Designing a minibinder for a molybdopterin synthase sulfur carrier subunit

The target is the sulfur carrier subunit of molybdopterin synthase from the Asgard group: MNVFVKLYATLRRFAPDDVELGGTFLVEIDTPTINGVLKSLGISAEQAKIIMVNGIRITDYNHNLSPNDTIVIFPPVGGG

The starting binder has 66 residues: QNHPSAEDLDLENPDDVLDYFRRFLREGVPPEEVRDMARIFANFLGEKSAEFRRELEEIIRAHEAQ

The predicted pose of the binder on its target:
């Protein structure tokens, strides 16, 4: 299943090298959940402070995704 | 006052959101990216969205003037 992902700030290092600044990229996931996206990208739950699906903040990492959903992820700040 | 933990970020509180973005600017996140992020967060602020956008733009411009 494919979803679109956009990573901000320090998380952009997990994006493919060919993605431009502020760009959205396609991710193929085996498990159709937030955790599935994080695992596919190598991002820990601690690094994914704020997650939005289609413009709605989702706090349940087992939230089910649909094909072509847009996932936006923001990191923590303050170096915690 | 504010705790050092990011766990306390309240997306419905414009002061918390402004502080979150101010920290990204200090970390070197480009202003155009910060503006793009702000469009997404404005959806959570409801009636406070316009004030947030004005205050954030002032913060960004002050940062760019340095």
């Amino acid at each position: 299943m494919n979803v679109f992902v956009k990573l901000y700030a320090t998380l952009r290092r997990f994006a493919p090298d060919d993605v431009e600044l502020g760009g959205t990229f396609l991710v193929e996931i085996d498990t159709p959940t937030i955790n599935g996206v994080l695992k596919s990208l190598g991002i820990s739950a601690e690094q994914a402070k704020i997650i939005m699906v289609n413009g709605i903040r989702i706090t349940d990492y087992n939230h089910n995704l649909s094909p072509n959903d847009t996932i936006v992820i923001f990191p923590p700040v303050g170096g915690g | 006052q504010n705790h050092p933990s990011a766990e306390d970020l309240d997306l419905e509180n414009p002061d918390d959101v402004l502080d979150y973005f101010r920290r990204f600017l200090r970390e070197g996140v480009p202003p155009e990216e910060v503006r793009d992020m702000a469009r997404i967060f404005a959806n959570f602020l409801g009636e406070k969205s316009a004030e947030f956008r004005r205050e954030l733009e002032e913060i960004i411009r002050a940062h760019e003037a340095q």

The site centres on the target's strand residues Y8, I50, M52 and F74, bordered by A9, P75, V77 and the charged R12, K49 and R57. The binder covers it with helices 1 and 2 and its N-terminal loop. All structures and binding effects here come from computational prediction, not measurement. Each variant is made from the current lead, initially the starting binder, and mutated positions always belong to the binder.

1. The mutations are D to H at position 36 and F to L at position 41, in helix 2. D36 forms a salt bridge with target K6 and a hydrogen bond with target Y8; F41 touches target I50, M52 and F74. Is predicted binding increased, decreased or unchanged? Result: Increased, and this becomes the current lead. H36 keeps the hydrogen bond, loses the salt bridge and reaches target G22, while L41 retains target M52 and F74. The smaller leucine may fit more easily, but neither mutation is tested alone.

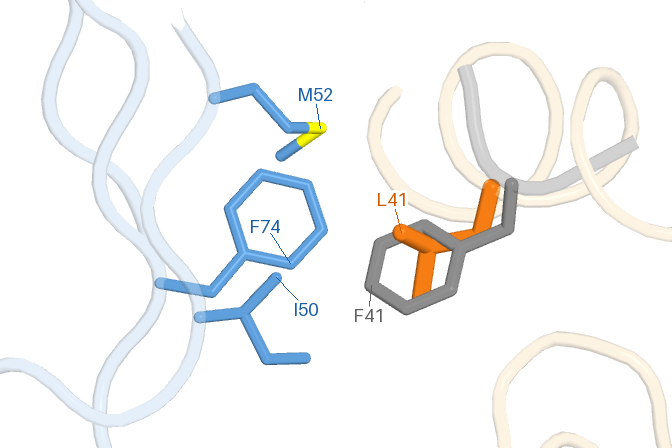
F to L at position 41 beside target I50, M52 and F74, with the old side chain gray, the new one orange and target residues blue. The close-ups each come from a single predicted structure, whose polar contacts are dashed; the text follows the consensus of the predictions, so the two can differ.

2. Binder R23, in helix 1, rests against target V77, and binder F44, in helix 2, against target M52 and R57. Would R to Q at position 23 with F to W at position 44 hurt the binder's grip? Result: Yes, it is predicted to weaken binding. Q23 keeps its contact, W44 trades target R57 for I56, and binder I40 gains target V72. The larger ring may sit less well here.

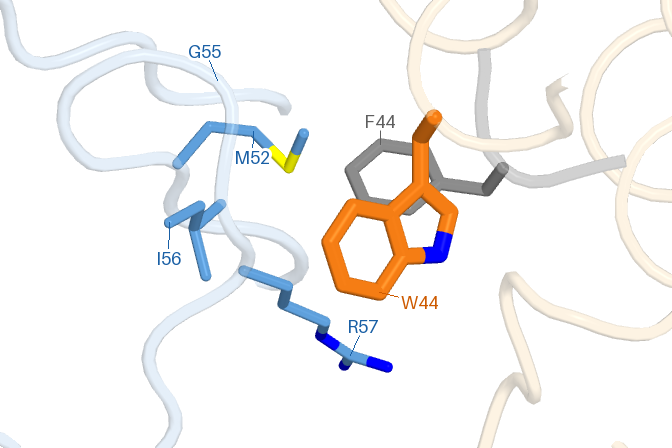
F to W at position 44, with target M52, G55, I56 and R57.

3. Binder E7, in the N-terminal loop, touches target K49, and binder R23 touches target V77. Is the binder improved by E to N at position 7 and R to N at position 23? Result: It appears not; predicted binding is about the same. N7 has no lasting contact, while N23 and now binder E27 meet target V77. The lost contact seems dispensable, or is offset.

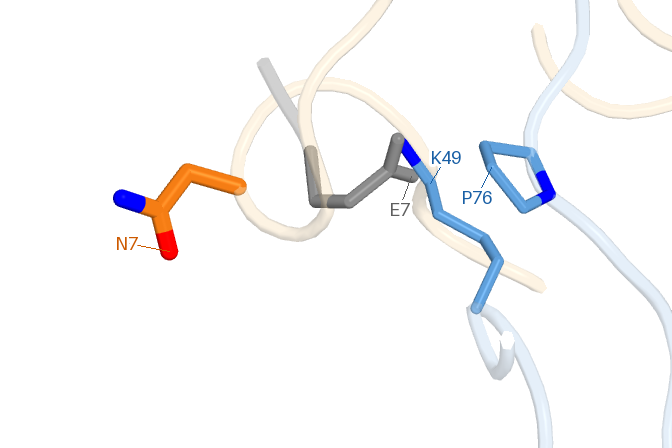
E to N at position 7, with target K49 and P76.

4. This variant makes R to G at position 23, beside target V77, and P to S at position 30, a loop position with no stable contact. Does it improve complementarity? Result: Yes, modelled binding improves, making this the current lead. G23 only grazes target V77, S30 stays free, and binder E27 gains V77. That gain also occurs in variant 3, so contacts alone do not explain the improvement.

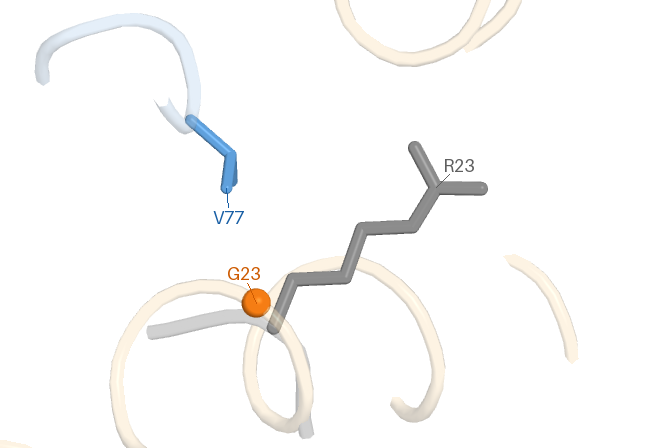
R to G at position 23, with target V77.

5. In helix 1, binder F21 has no regular target partner, while binder F24 lies against target A9, P75, P76 and V77. Do F to L at position 21 and F to L at position 24 leave binding unchanged? Result: No, predicted binding goes up, and both are carried forward. L24 keeps only target V77, binder V29 meets target A9, and binder L41 is now clear of target I50 and M52. Smaller side chains may let the helices settle better, though the credit cannot be divided.

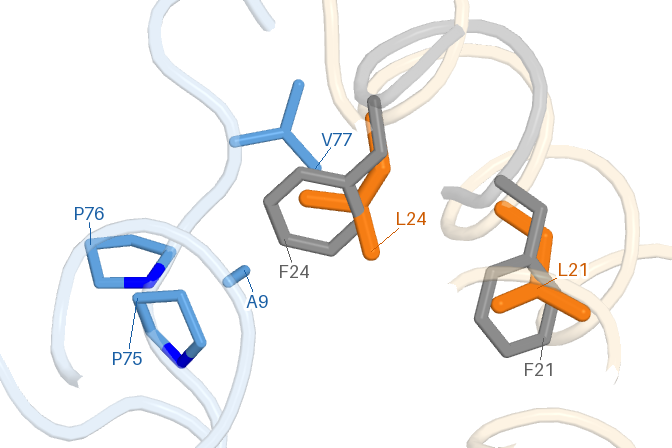
F to L at positions 24 and 21, with target A9, P75, P76 and V77.

6. Binder L9, in the N-terminal loop, touches target I50 and has a backbone hydrogen bond to target R57. What is the verdict on L to F at position 9: tighter, looser or the same? Result: Looser, by prediction. F9 keeps both interactions and adds target K49, but its ring may crowd the loop.

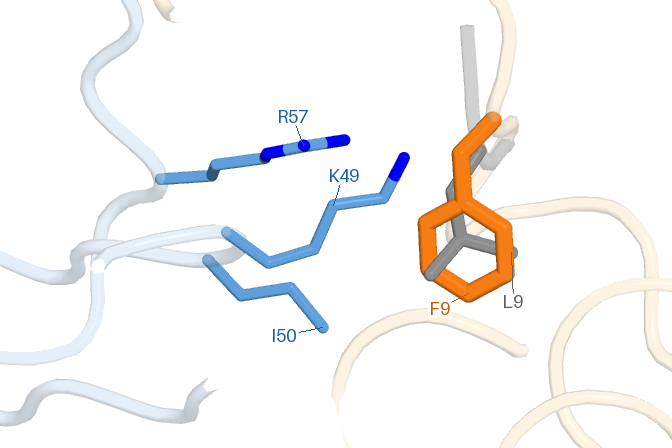
L to F at position 9, with target K49, I50 and R57.

7. Binder E27, in helix 1, touches target V77 and hydrogen-bonds to the backbone of target G78. Binder E33, in helix 2, bonds to target A9's backbone, pairs with target R12 and touches target L21. Do E to W at position 27 and E to W at position 33 increase, decrease or preserve binding? Result: Predicted binding is greatly decreased. W27 lies against target G78, and W33 against target Y8, A9, R12 and L21. Both hydrogen bonds and the salt bridge vanish, which probably outweighs the added surface.

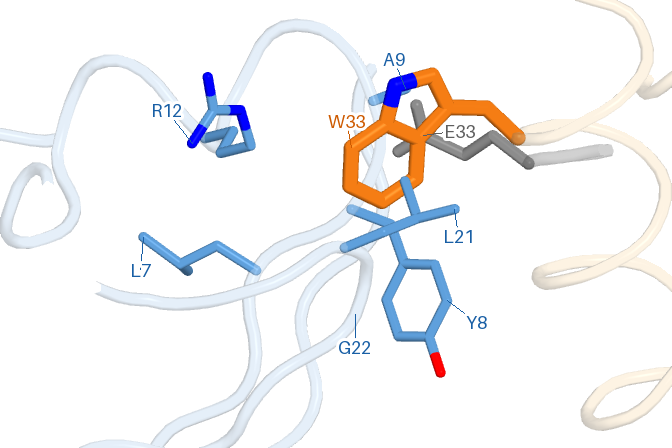
E to W at position 33, with target Y8, A9, R12 and L21.

8. Would L to V at position 9, shortening the side chain that meets target I50, hurt the grip? Result: No, binding is expected to hold steady. V9 loses target I50 but keeps the backbone bond to target R57, which gains a salt bridge from binder D8. These changes may balance.

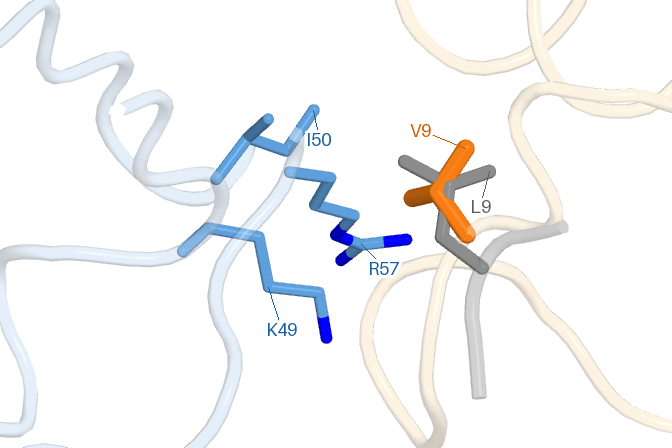
L to V at position 9, with target K49, I50 and R57.

9. L to V at position 9, beside target I50 and R57, now comes with R to L at position 53, a helix 3 position without sustained target contact. Is the binder improved? Result: It appears not; computed binding hardly changes. V9 and binder D8 behave as before, and L53 stays off the interface.

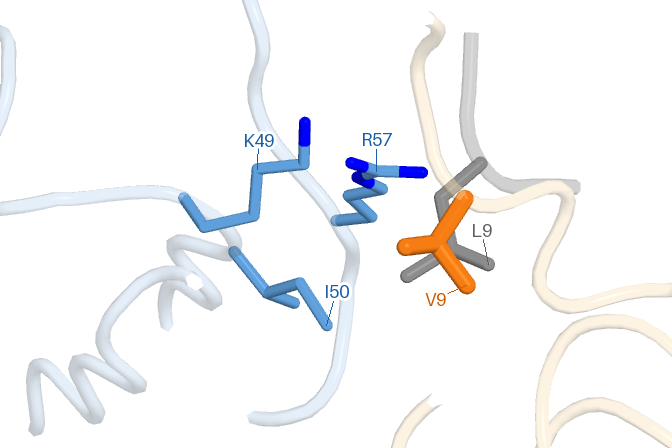
L to V at position 9 in this variant, with target K49, I50 and R57.

10. Binder A6, in the N-terminal loop, has a backbone hydrogen bond to target K49; binder P14, in helix 1, has no stable partner. Do A to G at position 6 and P to I at position 14 improve complementarity? Result: No, predicted binding is essentially unchanged. Neither new residue engages the target, and binder H36 shifts from target Y8 to L21, suggesting that the lost bonds are not essential.

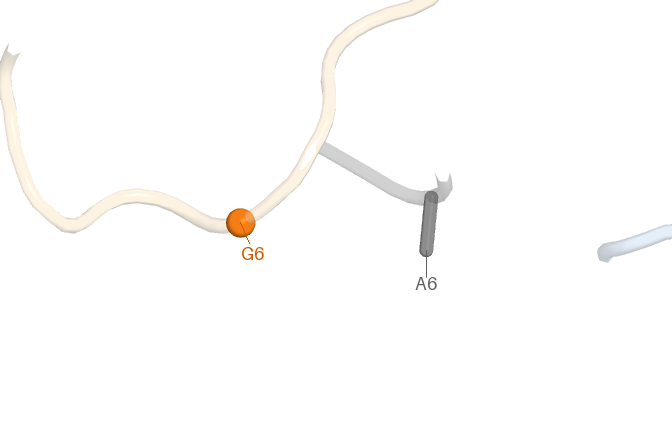
A to G at position 6, with the old binder overlaid on the new pose.

11. Binder P4, in the same loop, makes no consistent target contact. Does P to R at position 4 leave binding unchanged? Result: Yes, modelled binding is about the same, probably because R4 finds no partner either.

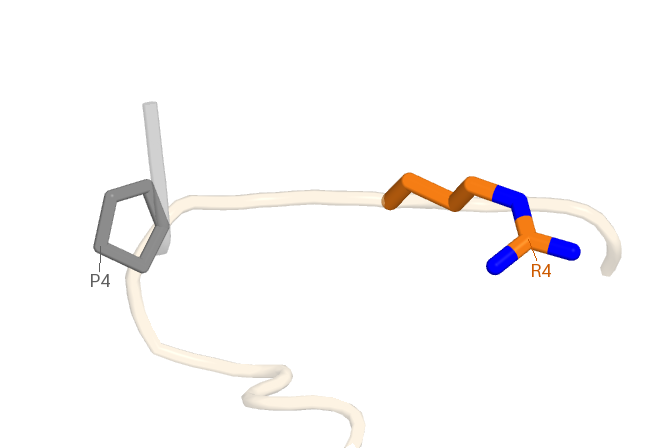
P to R at position 4, with the old binder overlaid on the new pose.

12. In helix 2, binder L41 touches target F74, and binder F44 covers target M52 and R57. Do L to V at position 41 and F to L at position 44 give tighter, looser or the same binding? Result: Much looser, by prediction. V41 still reaches target F74, but L44 merely brushes target M52 and G55. Binder H36 loses its bond to target Y8 and gains target L21. Thinner hydrophobic cover is the likely cause, and either mutation may contribute.

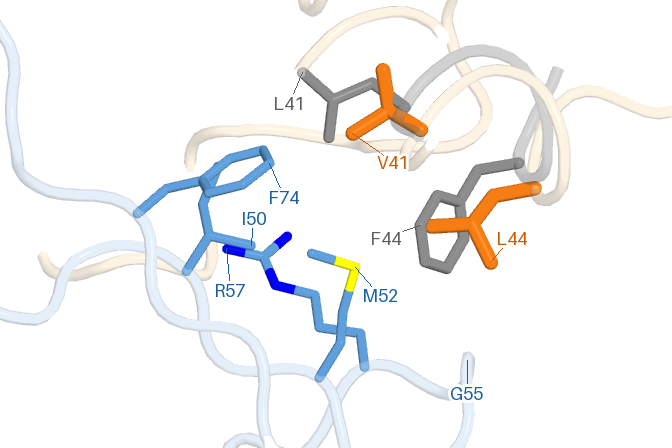
F to L at position 44 and L to V at position 41, with target I50, M52, G55, R57 and F74.

13. Binder S5, in the N-terminal loop, has a backbone hydrogen bond to target K49. With S to R at position 5, is binding increased, decreased or unchanged? Result: About unchanged, as computed. R5 keeps the bond, which presumably depends little on the side chain.

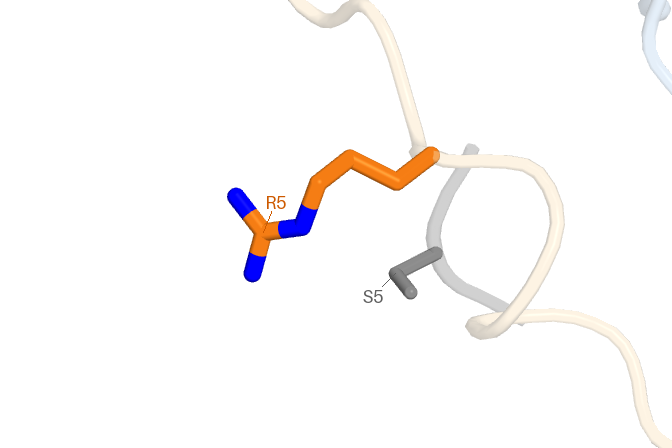
S to R at position 5, with the old binder overlaid on the new pose.

14. Binder M37, in helix 2, sits among target Y8, A9 and F74. Would M to F at position 37 hurt the grip? Result: Yes, predicted binding weakens sharply. F37 has the same neighbours, binder V29 loses target A9, and binder A6 gains a backbone bond to target R57. A rigid ring probably fits poorly where flexible methionine can adapt.

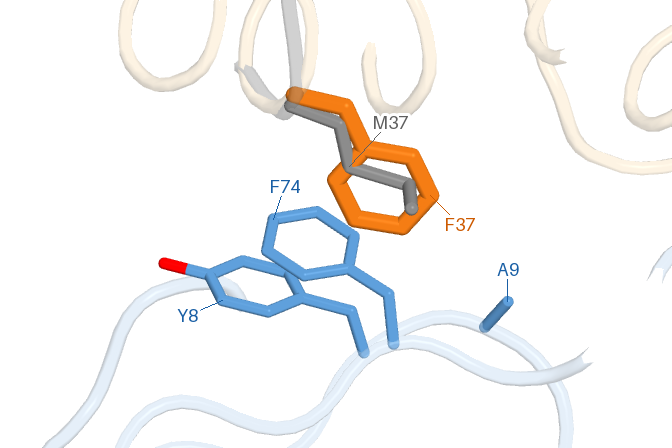
M to F at position 37, with target Y8, A9 and F74.

15. Binder E27 meets target V77 and G78, while binder E47, in a loop, has no lasting contact. Is the binder improved by E to D at position 27 and E to P at position 47? Result: It appears not; predicted binding is similar, and variant 5 remains the current lead. P47 stays free. D27 loses target V77 but keeps the hydrogen bond to target G78, which may matter more.

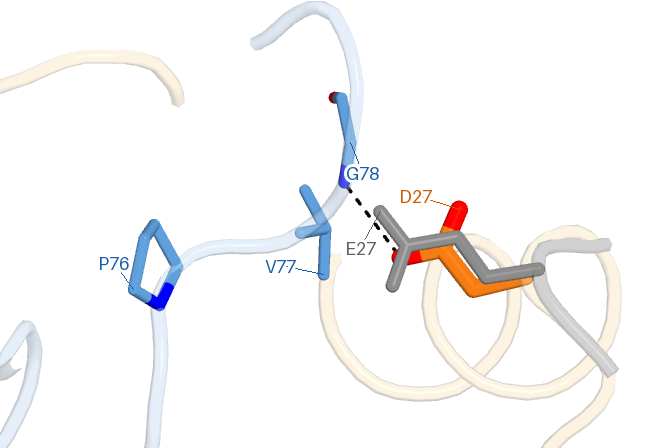
E to D at position 27, with target P76, V77 and G78.

16. Binder N2, near the tip of the N-terminal loop, has no settled target contact. Does N to P at position 2 improve complementarity? Result: Yes, predicted binding improves, and this becomes the current lead. P2 lightly touches target T59 and D60, binder H3 gains target A45, and binder A6 gains target T59 and a backbone bond to target R57. Proline may stiffen the loop so that its neighbours lie along the target.

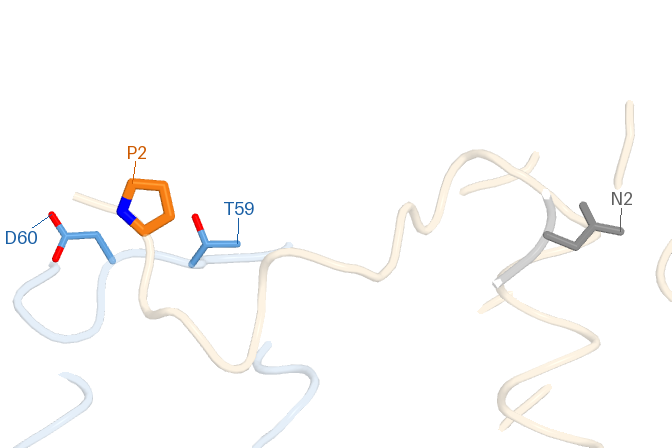
N to P at position 2 near target T59 and D60, with the old binder overlaid on the new pose.

The best design is variant 16, which also carries the mutations of variants 1, 4 and 5: QPHPSAEDLDLENPDDVLDYLRGLLREGVSPEEVRHMARILANFLGEKSAEFRRELEEIIRAHEAQ

It is predicted to bind far better than the starting binder, and its interface is modelled with confidence.

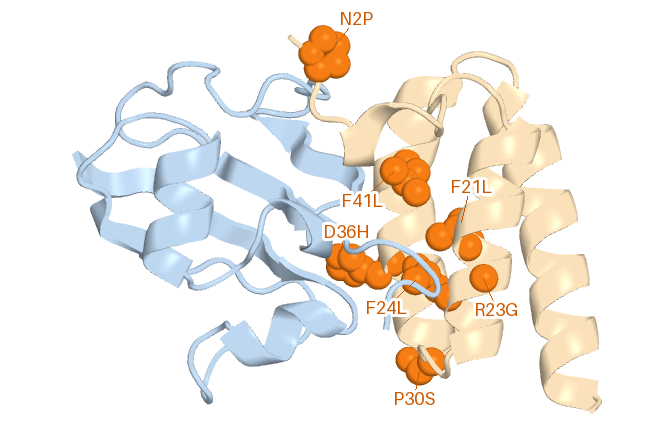
The final complex, with the target pale blue, the binder pale orange and side chains that differ from the start as orange spheres.

The predictions favor a hydrophobic face on binder helix 2 over target Y8, M52 and F74: flexible M37, aliphatic I40 and L41, and the phenyl ring of F44. On helix 1, binder Y20 and L24 cover target V77, with L21 and G23 alongside. At the rim, the models favor an acidic side chain at binder position 27 for target G78's backbone, and glutamate at 33 for target A9 and R12. They also favor proline at binder position 2, with the loop held by backbone bonds to target K49, R57, T59 and D60, and leucine or valine at 9. Binder Y20 and I40 are never varied, and several other preferences rest on paired mutations.

The predictions argue against phenylalanine at binder position 9 or 37, replacing both rim glutamates with tryptophan, shrinking positions 41 and 44 together, and probably tryptophan at 44.